An aspartate on one helix of the target, a signal transduction histidine kinase dimerisation/phosphoacceptor domain-containing protein, met the starting nanobody in three ways: through a salt bridge, through hydrogen bonds and against an aromatic ring. All structures and outcomes here were computed, not measured.

Target sequence: MAAADPGPPAARDEPWPSAPEERLTRLVHDLRTPLTIVSGFADLLRRRSDLTEEQRAEYLTRLGDAATDLRAILDSERADRLG

Starting nanobody: EVQLLESGGGLVQPGGSLRLSCAASGFRFRGSAMSWVRQAPGKGPEWVSGIRGFSGITYYADSVQGRFTISRDNSKNTLYLQMNSLRAEDTAVYYCARMSDYALYYPSDLSNIVSRGQGTLVTVSS

Predicted structure:
């Protein structure tokens, strides 16, 4: 936000550790679950020929939301590091 | 030990506003998808709103869309629900709920609740 903070944001993150080893550990830990979900739904969408259009749309939404989590984690780390 | 402590409930007139808070401890709050669930007297539980742990993507039941706003502060391990334009049918005990880490949350899927607090009562009455 370019202007003064008008109040608490929808989500606010913890500060990143200063030590490189701790930063890497947190990054790997945070990325694990959304990456597993992205990979799982991508594999399902690729293999299953029996999905309805509604199911396929739902699974694409779940995949997209998990991918957005991955981006948020990476963006948070980069913003803190390049500061 | 996982603890979820809701607060901010009370008696309010129709059209009024309340802000609920949920203090979380005993688990990694950042990254956990969180929800508000309510239960009116004599009724089953109803999912109200949810928020993802990293991206902050929010979800709302149709009955509250446009009136309620979910938010979180990961630095304070706190979940919030701002309730505006309250109606009598919003009367319920409101629970803060932690959702499963492995099944990305979607509206109405109460089977993904891993834990919830004791709740805070909201009464909307003239």
């Amino acid at each position: 936000m370019a202007a003064a903070d008008p109040g608490p944001p929808a989500a606010r993150d913890e500060p990143w550790p200063s030590a490189p080893e701790e930063r890497l550990t947190r990054l790997v830990h945070d990325l694990r679950t959304p990456l597993t979900i992205v990979s799982g739904f991508a594999d399902l969408l690729r293999r299953r020929s029996d999905l309805t259009e509604e199911q396929r749309a739902e699974y694409l939404t779940r995949l997209g939301d998990a991918a957005t989590d991955l981006r948020a984690i990476l963006d948070s780390e980069r913003a803190d590091r390049l500061g | 030990e996982v603890q979820l402590l809701e607060s901010g409930g009370g008696l309010v007139q129709p059209g009024g506003s309340l802000r609920l808070s949920c203090a979380a401890s005993g688990f990694r709050f950042r990254g956990s998808a969180m929800s508000w669930v309510r239960q009116a007297p004599g009724k089953g539980p109803e999912w109200v709103s949810g928020i993802r742990g990293f991206s902050g993507i929010t979800y709302y039941a149709d009955s509250v869309q446009g009136r309620f706003t979910i938010s979180r502060d990961n630095s304070k391990n706190t979940l919030y629900l701002q309730m505006n334009s309250l109606r009598a049918e919003d009367t319920a005990v409101y629970y803060c709920a932690r959702m499963s880490d492995y099944a990305l949350y979607y509206p109405s899927d109460l089977s993904n609740i891993v834990s919830r607090g004791q709740g805070t009562l909201v009464t909307v009455s003239s």

With each chain numbered sequentially, that aspartate was D69, and its partners were R52, S55 and F54 in the binder's CDR2. In CDR1, R28 and R30 both paired with target D30, close to the positively charged target R26, while R30 also reached target D13 and E14. The binder's framework ran alongside target loop residues A10 to D13. Each mutant was compared with the parent sequence, the best design up to that point.

## Mutant 1: CDR3 position 106

Y106->D scored far above the starting sequence. The tyrosine had rested against target R62, whereas the aspartate found no lasting partner. The binder shifted, bringing its Y105 onto target I37 and moving its R28 from target H29 toward E14 and R26, while its R30 lost the salt bridge to E14. The gain probably came from this repositioning, and the mutation was carried forward.

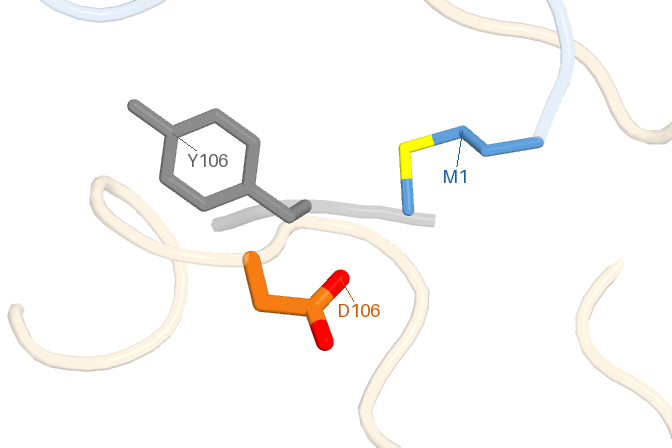
Y106->D near target M1, with the old binder laid onto the new pose, the old side chain gray, the new one orange and the target blue. In every panel, a dashed line is a polar contact in that particular model; only those that persist from model to model count as bonds in the text.

## Mutant 2: all three CDRs

R30->E, Y59->F, Y105->R and S108->F together came out far behind in the prediction, and the binder could not be placed reliably. In the parent sequence, R30 had paired with target D13, Y59 had hydrogen-bonded to target D65, and Y105 had covered target I37 and F41. Charge reversal beside an acidic loop, a missing hydroxyl or a charge on a hydrophobic patch could each have contributed.

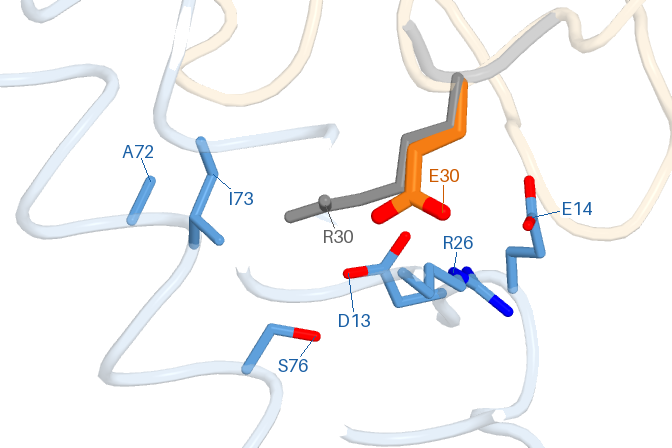
R30->E, overlaid on the earlier pose, with target D13, E14 and R26.

## Mutant 3: polar side chains

The calculation strongly disfavored F54->E, S55->N, I57->S and Y105->E, giving no dependable complex. Binder F54 had lain against target D30, D69 and I73, with binder S55 and I57 beside target T68. A glutamate between two aspartates would probably be repelled, although the set also removed nonpolar surface at binder positions 57 and 105.

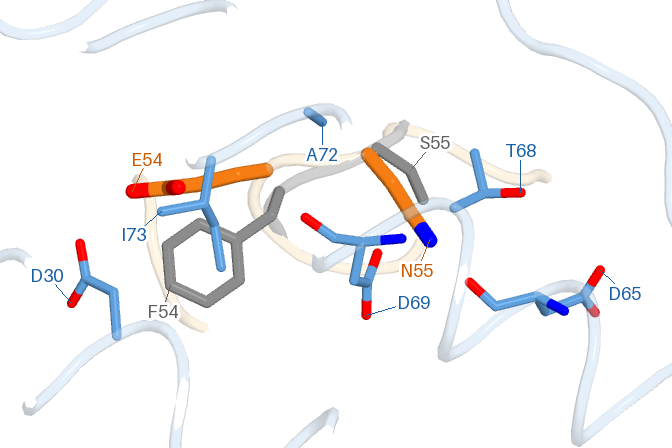
S55->N and F54->E, overlaid on the earlier pose, with target D30, T68, D69 and I73.

## Mutant 4: CDR2 and CDR3

With R52->K, Y59->V, D101->E and P107->V, the design scored far below the parent sequence, and its placement was uncertain. Binder R52 had formed a salt bridge with target D69, and binder D101 had touched target T33. Their replacements kept the charges but altered the reach, and valine could not supply the hydrogen bond from Y59 to target D65. No single cause could be separated out.

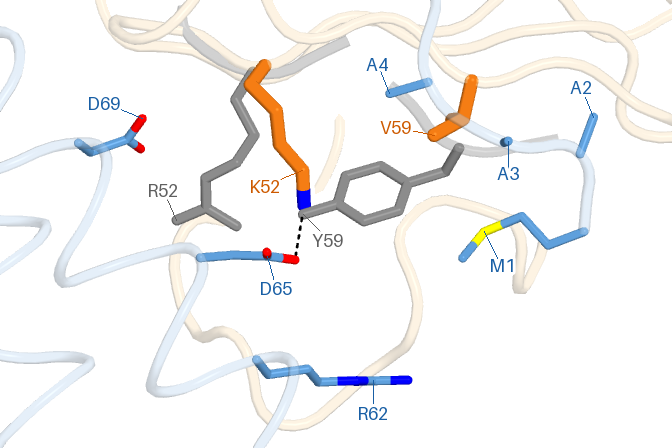
R52->K and Y59->V with target R62, D65 and D69.

## Mutant 5: S55 and CDR3

S55->A, L104->S, D106->T and P107->I were computed to be highly unfavorable. Alanine kept the backbone hydrogen bond to target D69 but lacked the hydroxyl for the side-chain one. In the shifted complex, binder S104 no longer held target I37, and the new residues at 106 and 107 only grazed target R62. Polar and hydrophobic losses may have added up.

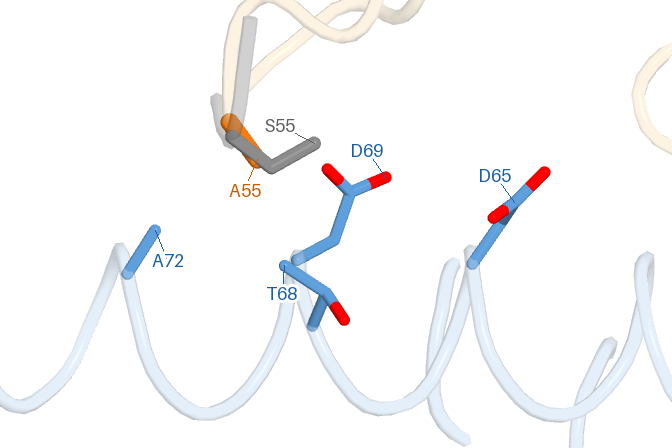
S55->A with target D65, T68, D69 and A72.

## Mutant 6: CDR3 position 105

Y105->F scored below the parent sequence. Both rings lay against target I37 and F41, so the contacts did not explain the difference. Since only the hydroxyl was removed, a polar tip may have suited the edge of this hydrophobic patch.

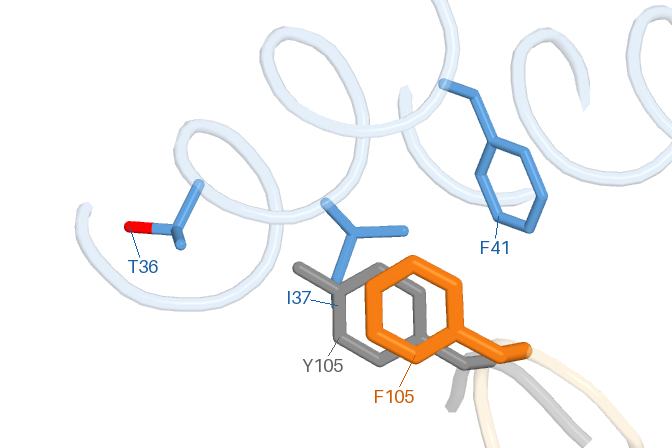
Y105->F with target T36, I37 and F41.

## Mutant 7: CDR1 and CDR2

The combination of R28->N, S55->Y, I57->R and T58->H was predicted to be very harmful, and no trustworthy arrangement emerged. Binder R28 had paired with target E14 and D30, while T58 had no regular partner. Binder S55 and I57 had sat close against the target helix around T68, where tyrosine and arginine may have been too bulky.

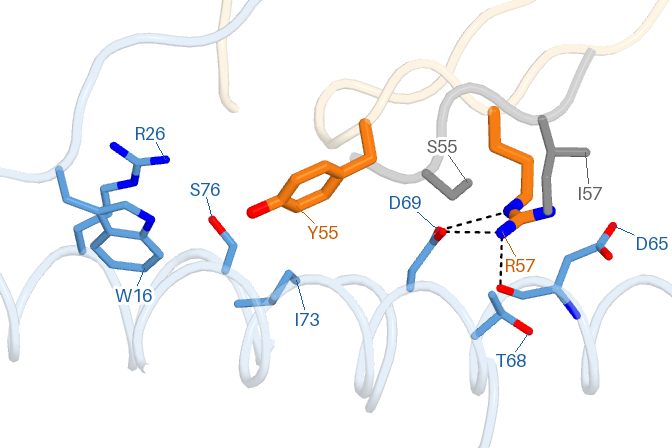
S55->Y and I57->R with target D65, T68 and D69.

## Mutant 8: CDR3 position 104

L104->T came out behind in the prediction. Threonine still touched target I37, as leucine had, but the binder moved. Threonine branches close to the backbone, and that shape may have changed how the loop sat against the helix.

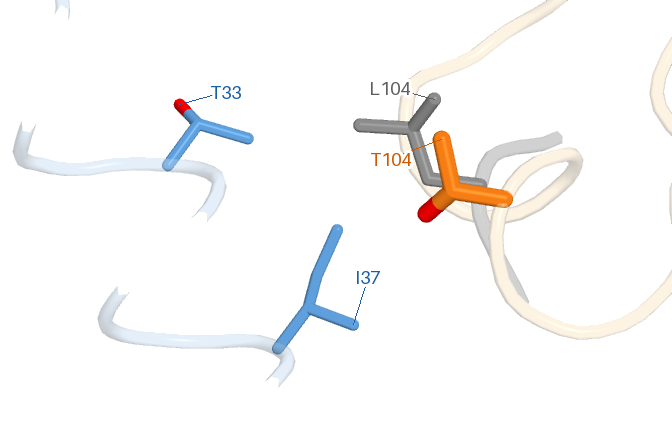
L104->T with target T33 and I37.

## Mutant 9: two changes in each of two loops

S55->A, I57->E, L104->S and P107->I scored far below the parent sequence, without a well-defined complex. Binder I57 had leaned on target D65 and T68, so glutamate there would have faced a like charge. The set also shared three mutations with mutant 5, including removal of the S55 hydroxyl, so repulsion was only one possible cause.

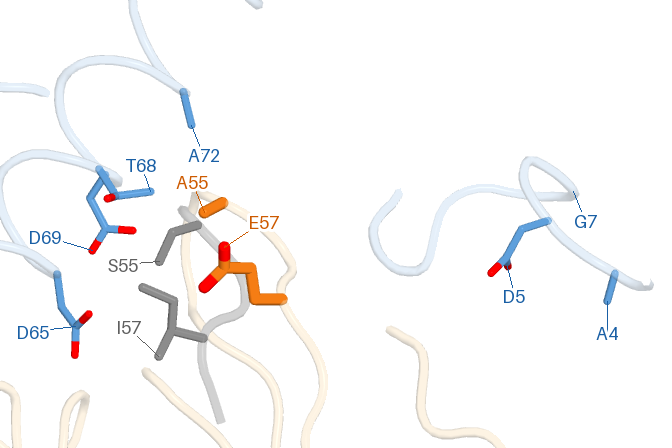
S55->A and I57->E with target D65, T68 and D69.

## Mutant 10: CDR3 position 107

P107->D was strongly disfavored by the calculation. Proline had only brushed target R62, and aspartate formed no salt bridge with it. The binder shifted, and its Y105 came off target I37 and F41. Proline restricts the backbone, so it may have mattered by holding the nearby tyrosine in place.

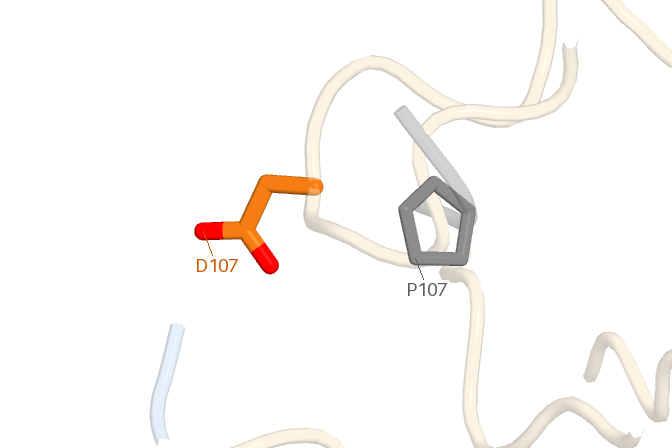
P107->D, with the old binder laid onto the new pose and no target residue near enough to draw.

## Mutant 11: four contact positions

R30->F, S55->E, Y59->G and Y105->H fell far behind in the prediction, which left the binder's position unresolved. The set removed the positive charge facing target D13 and the hydroxyl facing target D65, put an acid where serine had bonded to target D69, and offered target I37 and F41 a more polar ring. Any of these could have been costly.

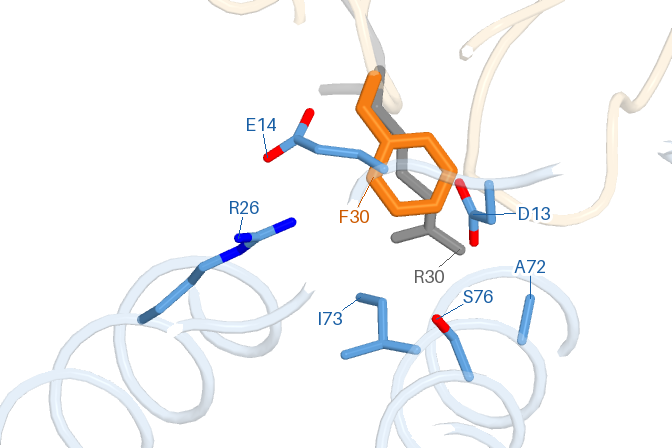
R30->F, overlaid on the earlier pose, with target D13, E14 and R26.

## Mutant 12: CDR1 and Y102

The calculation favored R28->T, S32->T, A33->M and Y102->S. Of these binder positions only 28 had made steady contact, and threonine gave up its salt bridges to target E14 and D30. Binder R30 left target D13 and now bridged E14 and D30 itself. One arginine may have suited the surroundings of target R26 better than two, but no mutation was tested alone. All four joined Y106->D in the parent sequence.

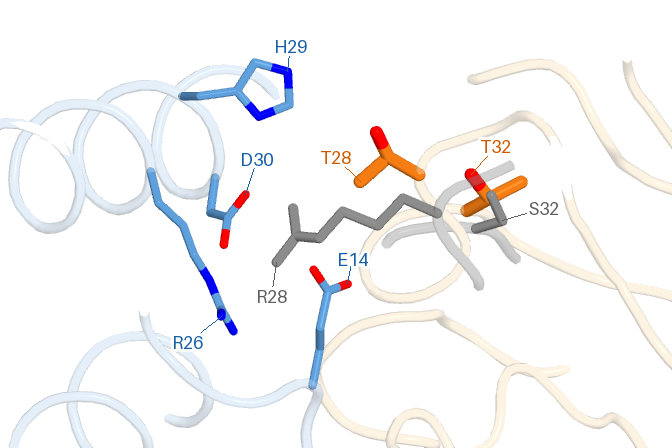
R28->T and S32->T with target E14, R26, H29 and D30.

## Mutant 13: CDR3 position 111

S111->G was predicted to be harmless, scoring about level with the parent sequence. Neither residue engaged the target in a sustained way, which was consistent with a tolerant position. The mutation was not kept.

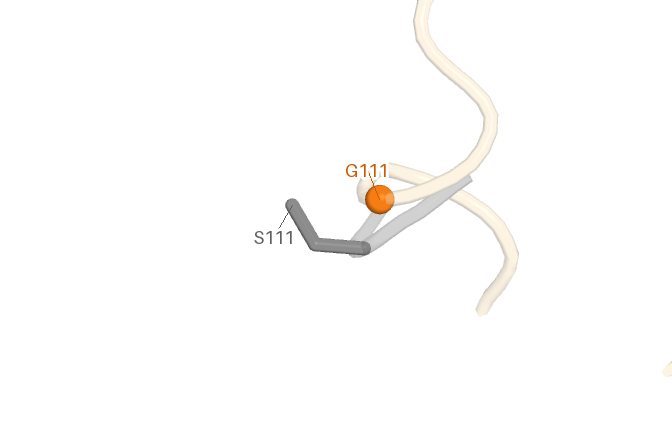
S111->G, with no target residue near enough to draw.

## Mutant 14: CDR1 position 30

R30->S was computed to be very unfavorable. Serine hydrogen-bonded to target D13 but could not replace the salt bridges to target E14 and D30. As the binder moved, its F54 left target P34 and its N74 lost a backbone hydrogen bond to target R12. This single mutation suggested that the long, positive side chain helped to position the wider interface.

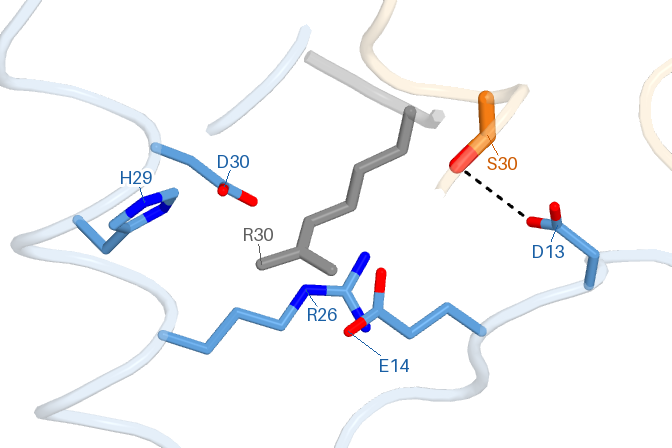
R30->S with target D13, E14, R26 and D30.

## Mutant 15: CDR3 position 114

V114->D scored about the same as the parent sequence and was not adopted. Neither side chain had a steady target partner. Binder D101 lost its contact with target T33, which suggested that this contact contributed little.

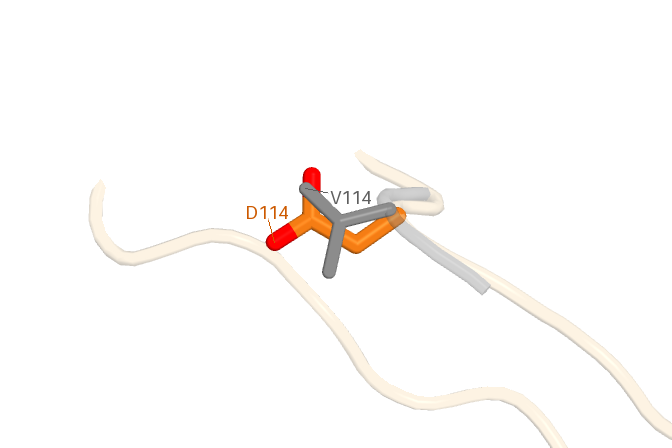
V114->D, with no target residue within drawing range.

## Mutant 16: M33 and CDR3

M33->I, M99->G, L104->S and D106->N came out roughly even in the prediction, so the parent sequence stayed. Binder positions 33, 99 and 106 remained without lasting contacts, and S104 still touched target I37, unlike in mutant 5. Leucine was thus dispensable in this setting. Tolerance of asparagine hinted that mutant 1 owed more to losing tyrosine than to gaining a charge.

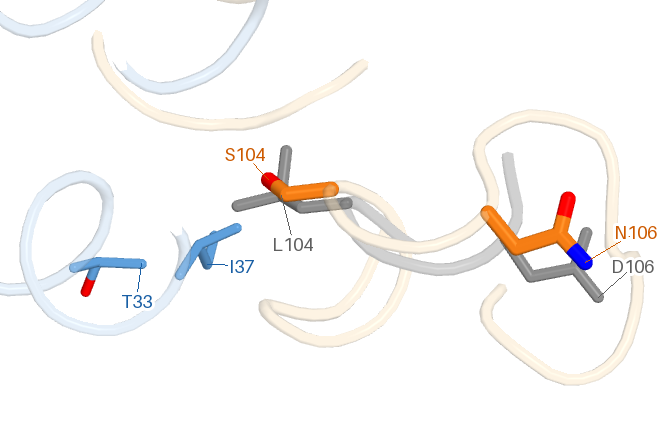
L104->S and D106->N with target T33 and I37.

## Mutant 17: R30 and CDR2

R30->Y, F54->W, S55->I and I57->Y scored far below the parent sequence and yielded no convincing complex. The set removed the charge that paired with target E14 and D30 and the hydroxyl that bonded to target D69. It also enlarged three CDR2 side chains already resting on the target, possibly crowding them.

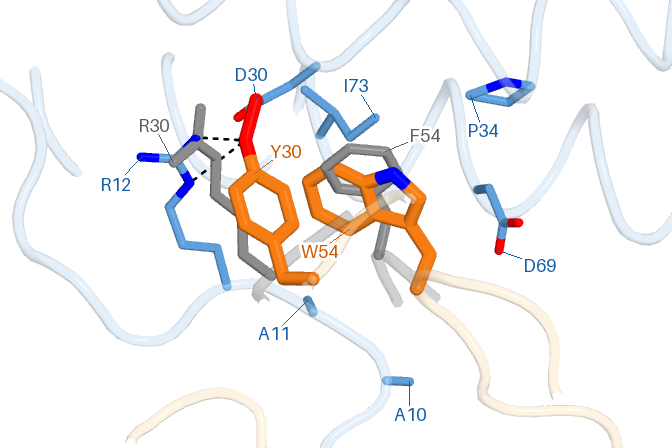
F54->W and R30->Y with target D30, P34, D69 and I73.

## The resulting design

Mutant 12 was the best design overall and scored far above the start, carrying R28->T, S32->T, A33->M, Y102->S and Y106->D.

Final sequence: EVQLLESGGGLVQPGGSLRLSCAASGFTFRGTMMSWVRQAPGKGPEWVSGIRGFSGITYYADSVQGRFTISRDNSKNTLYLQMNSLRAEDTAVYYCARMSDSALYDPSDLSNIVSRGQGTLVTVSS

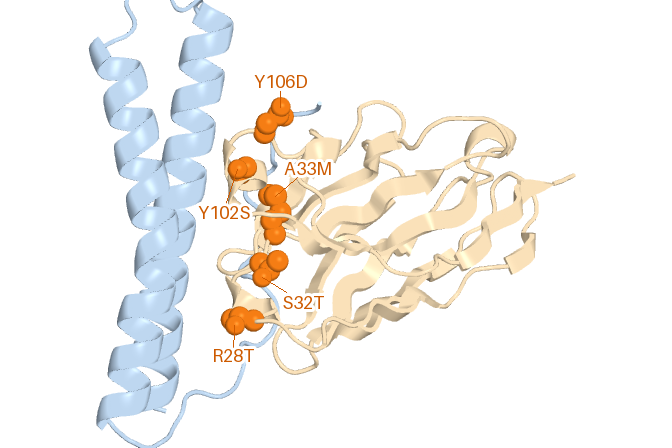
The whole final complex, with the target pale blue, the binder pale orange and side chains that differ from the start as orange spheres.

The predictions favored a binder that answered the target's acids with positive charges and hydrogen-bond donors. The clearest case was binder R30, reaching target E14 and D30. In CDR2, the favored designs kept R52 and the small S55 against target D69, I57 and Y59 against target D65, and the F54 ring against target P34 and I73, although these positions were only changed in groups. Framework N74 and S75 added backbone hydrogen bonds to target R12.

At the target's hydrophobic I37 and F41, the calculation preferred tyrosine at binder position 105, with proline at 107, leucine over threonine at 104, and a small polar residue such as aspartate in place of tyrosine at 106. It disfavored replacing R30 with serine, putting an acid at 107, and combinations that brought acids or extra bulk into the contact face of CDR2.